The target is a bacterial DUF3387 domain-containing protein.

Target sequence: MAKKGKTDPTPTEAQVEQYEMLYPILTNLLVETKELSKKKPDNPLNKLKVQMVNKILLQVKDVLANDPALQFLDMLDDETLPSNSDAVFIIAQYEAAMEQFRSKHYYQDKNTYKMRWHTK

Starting binder sequence: DDEFRELFEELKELLENLNDDNSDEFIEVFSKFADYITAKEITTLMRHAIRFLFSDTDDEEEREELLEKLLDKLEEIIEEN

Predicted complex (target, then binder):
């Protein structure tokens, strides 16, 4: 907590609750998109799927609103439609950013050995 | 409790077996009980919906309303934090 004030603000309890809700959704989304890409990597992701993905990614960006990784996180193009493999690449960046967010703010309490979030 | 649990299982079953014919049934049931859906329930429903929607089906029109309802509820719960 004390070490993080200069570069990366401690998340609020609300951000942690949003993280806990969105992370499983995002992970499942990546799994399903990877399965689709394995079968047909060059096929475009259809518009309905792109819209669903983008709405989820937008919510993830809200969790990461103050995280430096945000500037590198792109939305899927809903006009030209990405290939399934391109979608995997973009979604994986969000999963990596969420993993990094957790690693920065989630720690093991040395007295109880329970995992905890640093929150404000 | 028992009535809500039965409803939630019905919603999951509809998503697991969702097709173009029963999408309206999901929307009707979900809409009646949306106010009782919490973060845990919407997370579970979204994961099931993602698995269904990422099948290679081409009928997007009947699924747009279902998706919109789920995503609107997800957003609502997030904003209540």
């Amino acid at each position: 907590m004390a070490k993080k004030g200069k570069t990366d603000p401690t998340p609020t309890e609300a951000q942690v609750e949003q993280y806990e809700m969105l992370y499983p959704i995002l992970t499942n989304l990546l799994v399903e998109t990877k399965e689709l890409s394995k079968k047909k990597p060059d096929n475009p992701l259809n518009k309905l799927k792109v819209q669903m993905v983008n709405k989820i990614l937008l919510q993830v960006k809200d969790v990461l609103a103050n995280d430096p990784a945000l500037q590198f996180l792109d939305m899927l193009d809903d006009e030209t439609l990405p290939s399934n493999s391109d979608a995997v690449f973009i979604i994986a960046q969000y999963e990596a950013a969420m993993e990094q967010f957790r690693s920065k703010h989630y720690y093991q309490d040395k007295n109880t050995y329970k995992m905890r979030w640093h929150t404000k | 409790d028992d009535e809500f649990r039965e409803l939630f299982e019905e919603l999951k079953e509809l998503l697991e077996n969702l097709n173009d014919d029963n999408s309206d049934e999901f929307i009707e049931v979900f809409s009646k009980f949306a106010d009782y859906i919490t973060a845990k329930e919407i997370t579970t429903l979204m994961r099931h919906a993602i698995r269904f929607l990422f099948s290679d089906t081409d009928d997007e029109e009947e699924r747009e309303e279902l998706l919109e309802k789920l995503l609107d509820k997800l957003e609502e719960i997030i904003e209540e934090n």

All structures and binding effects described here were computed, and none was measured.

## Variant 1: positions 42 and 64

I42V and E64L replaced binder Ile42, which grazed target Met21, and Glu64, which rested on target Leu48. Predicted affinity decreased sharply. Val42 made no lasting contact, while Leu64 reached target Leu48 and Met52. Binder Ile50 and Leu53 lost Met52, and binder Leu67 lost Leu48, so Leu64 may have displaced useful hydrophobic packing, although neither replacement was tested alone.

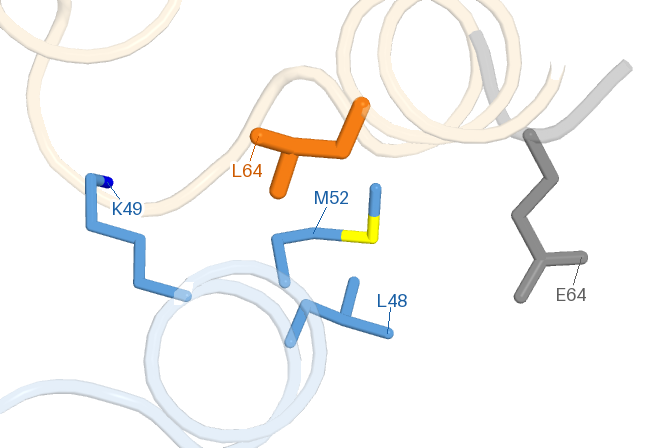
E64L near target Leu48, Lys49 and Met52, with the old binder laid onto the new pose, the old side chain gray, the new one orange and target residues blue. The close-ups each come from a single predicted structure, whose polar contacts are dashed; the text counts only contacts that most of the models share.

## Variant 2: position 51

R51H changed an arginine in binder helix 3 that lay against target Glu32. The replacement was predicted to be neutral and was not kept. Histidine held the contact and added a hydrogen bond to Glu32, suggesting that another polar side chain could do arginine's job.

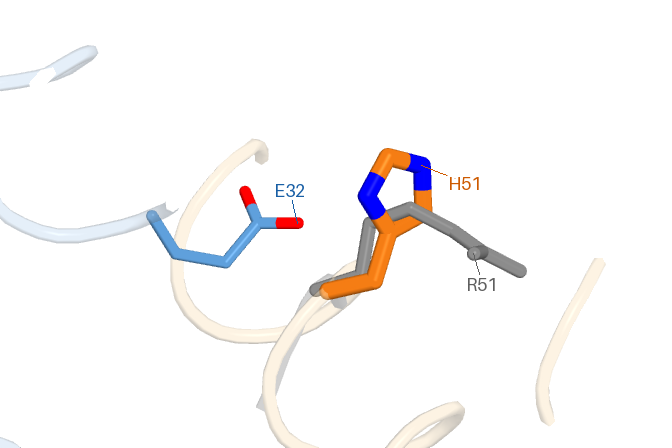
R51H beside target Glu32.

## Variant 3: positions 60 and 64

E60S and E64S shortened two glutamates in binder helix 4. Both had touched target Leu48, and Glu60 also hydrogen-bonded to target Asn46. Predicted affinity hardly moved, and the starting design stayed. Ser60 made no stable contact and Ser64 only brushed Leu48, so the glutamates probably contributed little.

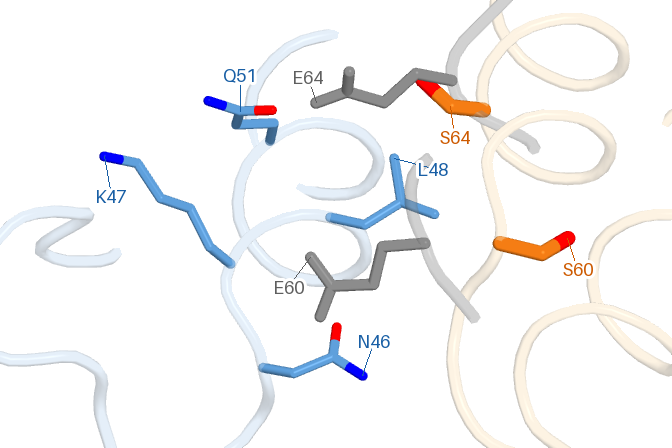
E60S and E64S near target Asn46, Lys47, Leu48 and Gln51.

## Variant 4: position 78

I78T replaced an isoleucine late in binder helix 4 that touched target Gln18, Met21, Leu22 and Gln59. The modelled interaction was about as strong as before, and the replacement was dropped. Threonine stayed against Gln18, gave up Met21 and Leu22, and hydrogen-bonded to Gln59. Polar contact may have offset the lost packing.

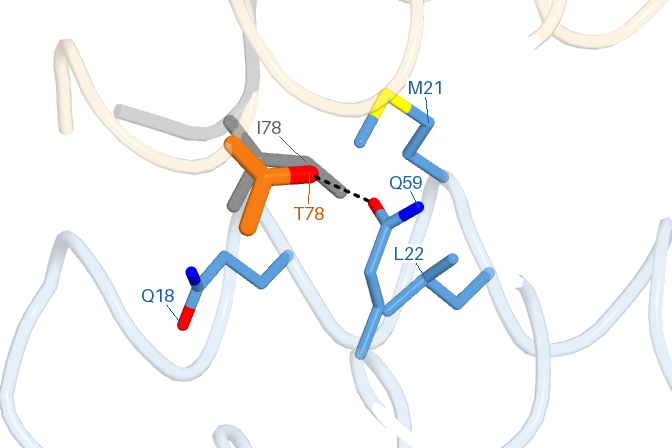
I78T with target Gln18, Met21, Leu22 and Gln59.

## Variant 5: position 46

M46R put a charge in binder helix 3, where methionine had nestled against target Ile25 and Ile56. The modelled interface deteriorated. Arginine kept Ile25 and hydrogen-bonded to target Gln59, but left Ile56. The binder shifted, bringing its Leu18 and Ser23 onto target Leu48 while its Arg47 lost target Asn28. A charged group was probably a poor match for the two isoleucines.

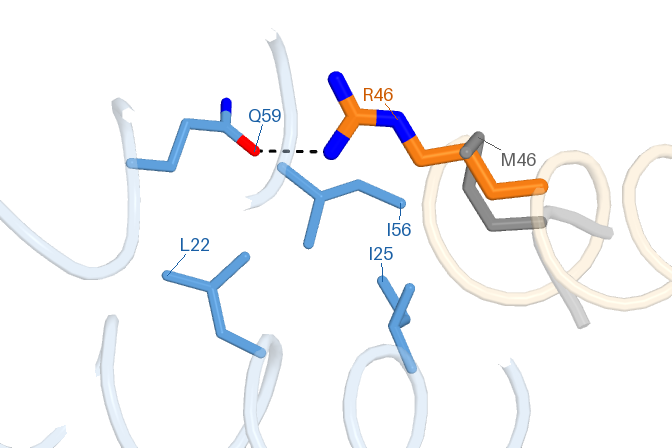
M46R among target Leu22, Ile25, Ile56 and Gln59.

## Variant 6: positions 50, 60 and 78

I50K, E60D and I78L came together. Binder Ile50 had touched target Leu29, Glu32 and Met52; Glu60 had touched target Asn46 and Leu48; and Ile78 had lain by target Gln18, Met21, Leu22 and Gln59. The combination was predicted to be strongly deleterious, and no reliable binding pose emerged. Since positions 60 and 78 had tolerated other changes, the likeliest cause was burying lysine against Leu29 and Met52.

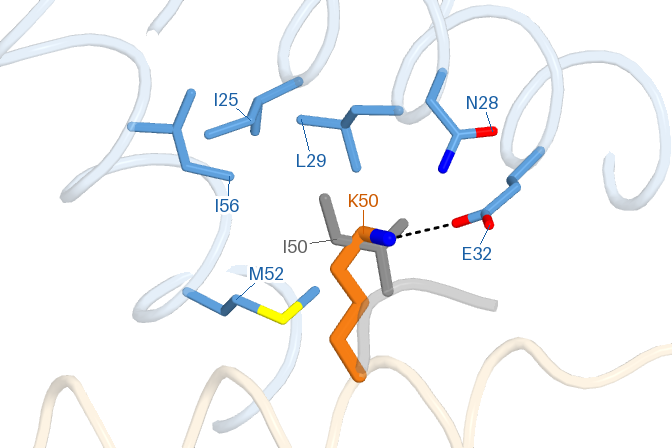
I50K with target Ile25, Asn28, Leu29, Glu32, Met52 and Ile56.

## Variant 7: position 81

N81R changed the binder's C-terminal asparagine, which hydrogen-bonded to target Glu17. Predicted affinity was essentially unchanged, leaving the starting design in place. Arginine formed a salt bridge with Glu17, but a charge pair at a flexible chain end, competing with water, may be worth little.

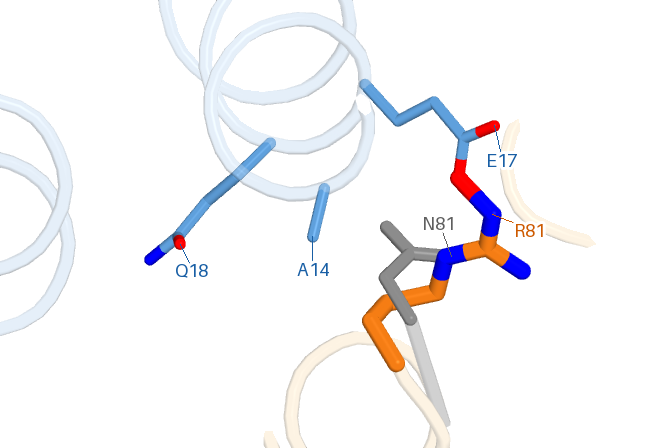
N81R near target Ala14, Glu17 and Gln18.

## Variant 8: positions 50 and 51

I50V and R51K altered neighbours in binder helix 3. Ile50 had contacted target Leu29, Glu32 and Met52, and Arg51 had leaned on Glu32. Predicted affinity increased, making this the best design so far.

Val50 kept Leu29 and Glu32 but released Met52, and Lys51 formed a salt bridge with Glu32. The binder settled differently, with its Leu18 and Ser23 on target Leu48 and Ser23 hydrogen-bonded to target Gln51. The smaller valine and the charge pair may both have favored this arrangement. Reaching Leu48 this way was apparently not sufficient, since M46R had done so too.

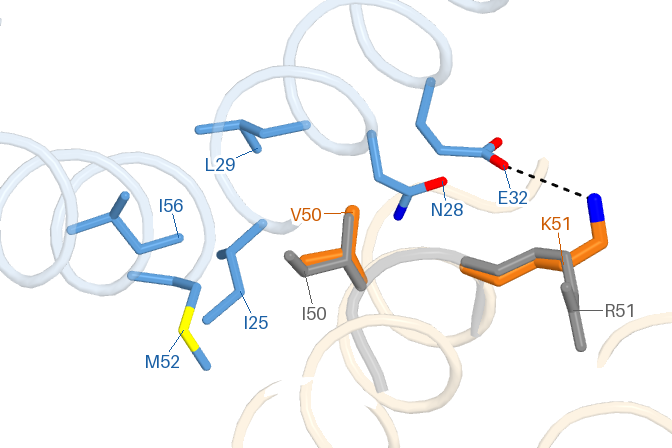
I50V and R51K with target Ile25, Asn28, Leu29, Glu32, Met52 and Ile56.

## Variant 9: position 43

T43F replaced a threonine in binder helix 3 that sat against target Pro24 and Ile25 and hydrogen-bonded to the backbone of target Met21. The modelled interaction became far weaker, with no dependable pose. Phenylalanine cannot make that hydrogen bond, and its ring was probably too large for a position so close to the target helix.

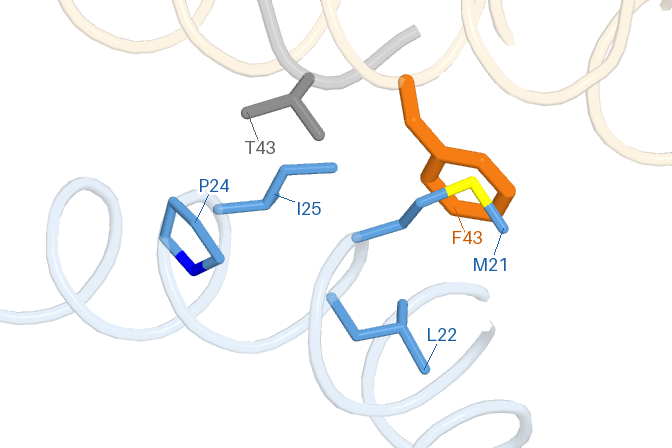
T43F beside target Met21, Leu22, Pro24 and Ile25.

## Variant 10: positions 43 and 53

T43S trimmed the same threonine, while L53D replaced a binder leucine lying on target Leu48 and Met52. Predicted affinity fell steeply. Ser43 touched target Met21 and Ile25 but lost Pro24 and the backbone hydrogen bond. Asp53 lay against target Leu48, Lys49 and Met52, and binder Ile27 lost Leu48 and Met52. A carboxylate on this hydrophobic patch was plausibly costly, though the serine may have shared the blame.

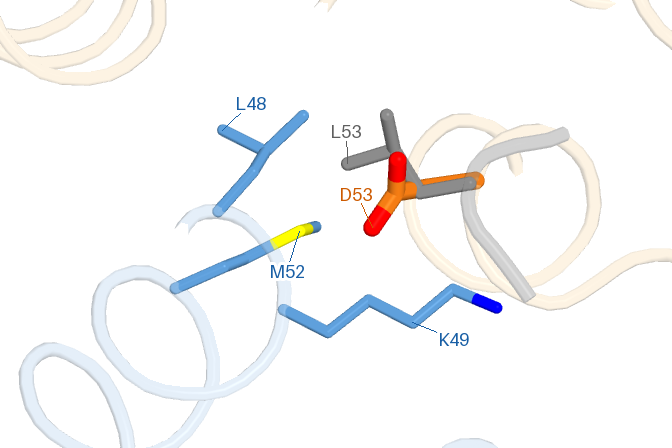
L53D against target Leu48, Lys49 and Met52.

## Variant 11: positions 50, 54 and 56

V50L, F54V and D56E changed binder helix 3 and the following loop. Val50 had touched target Leu29 and Glu32; Phe54 had fitted among target Leu29, Thr33, Lys49 and Val53; and Asp56 had paired with target Lys40. The modelled interface deteriorated greatly.

Leu50 contacted target Asn28 and Leu29, and Glu56 touched target Leu36 and paired with Lys49. Val54 met Glu32 and made a backbone hydrogen bond to Lys49, but lost the ring's packing. That loss seemed the likeliest cause, though it was not isolated.

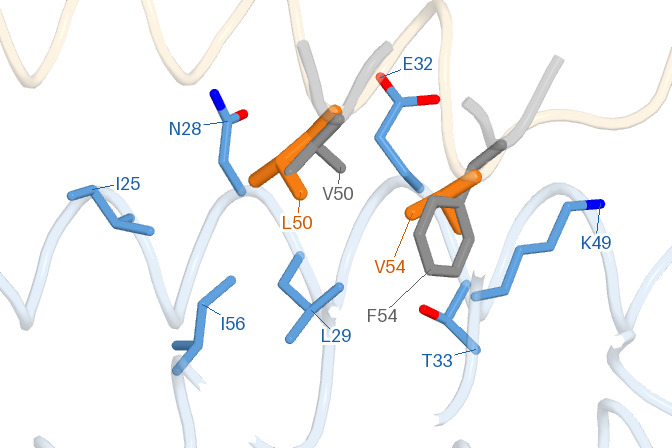
V50L and F54V with target Ile25, Asn28, Leu29, Glu32, Thr33, Lys49 and Ile56.

## Variant 12: position 54

F54A, on its own, removed the binder ring that lay among target Leu29, Thr33, Lys49 and Val53. It was predicted to be severely deleterious, and the binder had no trustworthy pose. Alanine presumably left this pocket empty, which fitted the result with valine and pointed to Phe54 as an anchor.

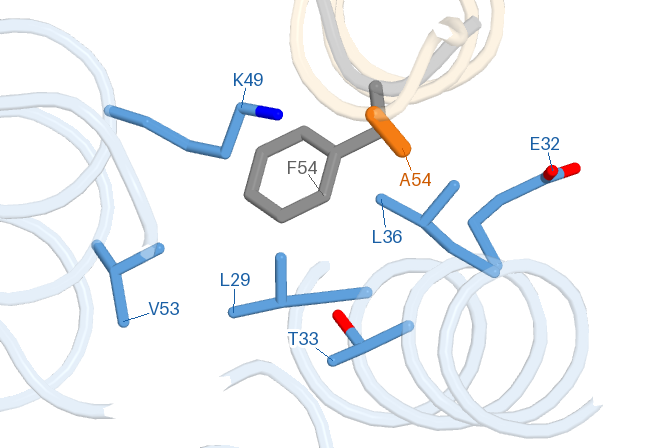
F54A among target Leu29, Glu32, Thr33, Leu36, Lys49 and Val53.

## Variant 13: position 27

I27M replaced an isoleucine in binder helix 2 that touched target Leu48, Gln51, Met52 and Lys55. The modelled interaction got stronger, and this became the best design so far. Methionine touched the same residues, and binder Lys51 lost its packing against target Glu32, so the contacts did not explain the gain. The flexible, unbranched chain may simply have fitted better.

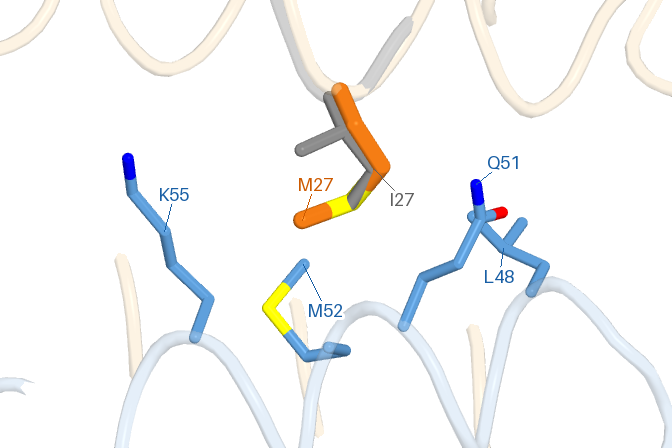
I27M against target Leu48, Gln51, Met52 and Lys55.

## Variant 14: positions 27, 39 and 56

M27W, A39V and D56Y each added bulk. Binder Met27 had spanned target Leu48, Gln51, Met52 and Lys55; Ala39 had touched target Met21; and Asp56 now lay on target Leu36 and paired with Lys49. A large decrease in predicted affinity followed.

Trp27 kept only Met52 and Lys55, Val39 stayed on Met21, and Tyr56 merely grazed Lys49. Binder Asp24 lost its bonds to target Lys47 and Gln51. Tryptophan may have pushed helix 2 out of place, and losing the Asp56 salt bridge could have added to the cost.

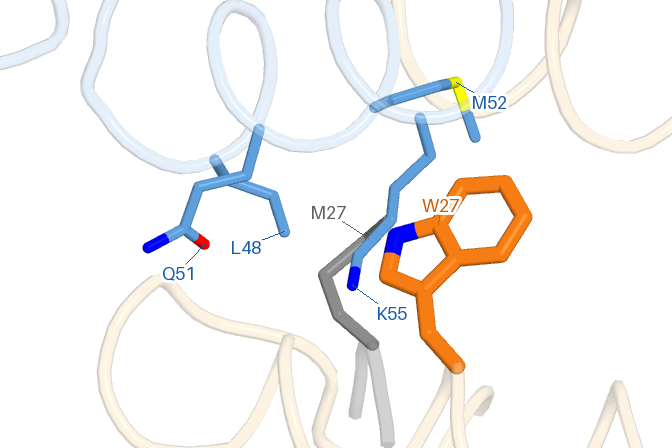
M27W with target Leu48, Gln51, Met52 and Lys55.

## Variant 15: positions 24, 39 and 53

D24N, A39I and L53F were combined. Binder Asp24 had formed a salt bridge with target Lys47 and a hydrogen bond with target Gln51; Ala39 had touched target Met21; and Leu53 had rested on target Leu48. The modelled interaction was much weaker.

Asn24 kept the hydrogen bond but lost the salt bridge. Ile39 remained on Met21, while Phe53 covered Leu48 and target Met52. Binder Met46 lost Met52, and binder Thr43 lost its bond to the Met21 backbone. The missing charge, crowding by the larger side chains, or both could have been responsible.

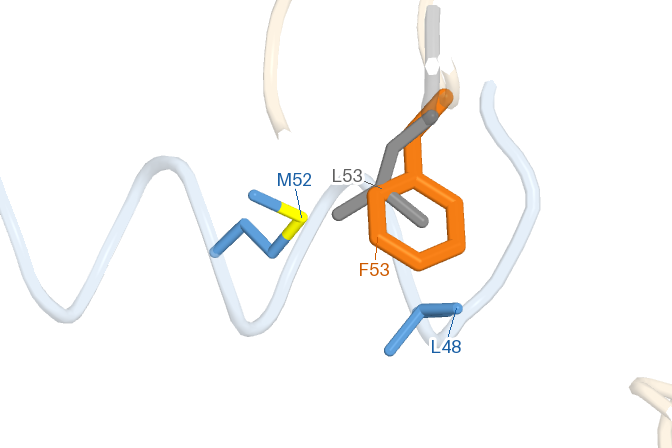
L53F beside target Leu48 and Met52.

## Variant 16: positions 34, 39 and 47

A34E, A39N and R47I spanned binder helices 2 and 3. Ala34 had no consistent target contact, Ala39 touched target Met21, and Arg47 only skimmed target Asn28. Together they were predicted to be beneficial, and all were carried forward.

Glu34 formed a salt bridge with target Lys55, which binder Phe30 now also touched. Asn39 stayed on Met21. Ile47 settled against target Pro24 and Asn28, with a backbone hydrogen bond to Asn28. The charge pair and closer packing were both plausible contributors, but their shares were unknown.

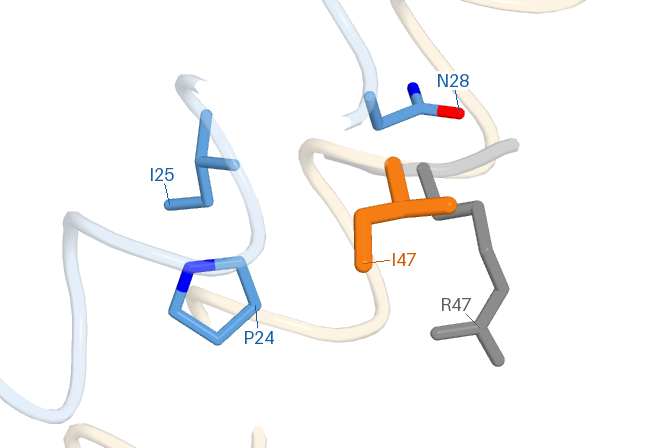
R47I against target Pro24, Ile25 and Asn28.

## The resulting design

The best design overall came from variant 16 and carried I27M, A34E, A39N, R47I, I50V and R51K. Its predicted affinity was far higher than that of the starting design, and its interface was modelled with confidence.

Final binder sequence: DDEFRELFEELKELLENLNDDNSDEFMEVFSKFEDYITNKEITTLMIHAVKFLFSDTDDEEEREELLEKLLDKLEEIIEEN

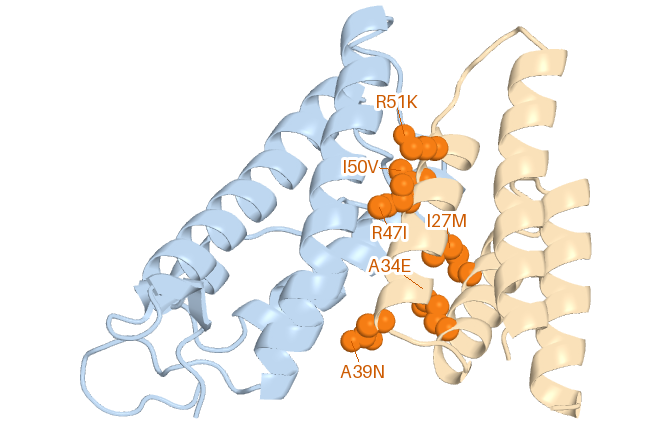
The whole final complex, with the target pale blue, the binder pale orange and side chains that differ from the start as orange spheres.

## What the predictions favor

The predictions favored a hydrophobic core on binder helix 3: Phe54 among target Leu29, Leu36, Lys49, Met52 and Val53, a compact Val50 on target Leu29, and Met46 against target Ile25, Met52 and Ile56. Thr43 supplied a small side chain able to hydrogen-bond to the target's Met21 backbone, with Ile47 nearby on target Pro24. Target Leu48 was covered by binder Leu53 and a flexible Met27.

Around this core, the favored design paired opposite charges: binder Asp24 with target Lys47, Glu34 with target Lys55, Lys51 with target Glu32, and Asp56 with target Lys49. None of these pairs was tested alone. Replacements at binder positions 60, 78 and 81 could be neutral in the starting pose, and none of these positions touched the target in the final one.

The predictions argued most clearly against shrinking Phe54, placing a large ring at binder position 43, or charging position 46. With less certainty, because other replacements came along, they also disfavored charges at binder positions 50 and 53 and aromatic bulk at 27 and 53.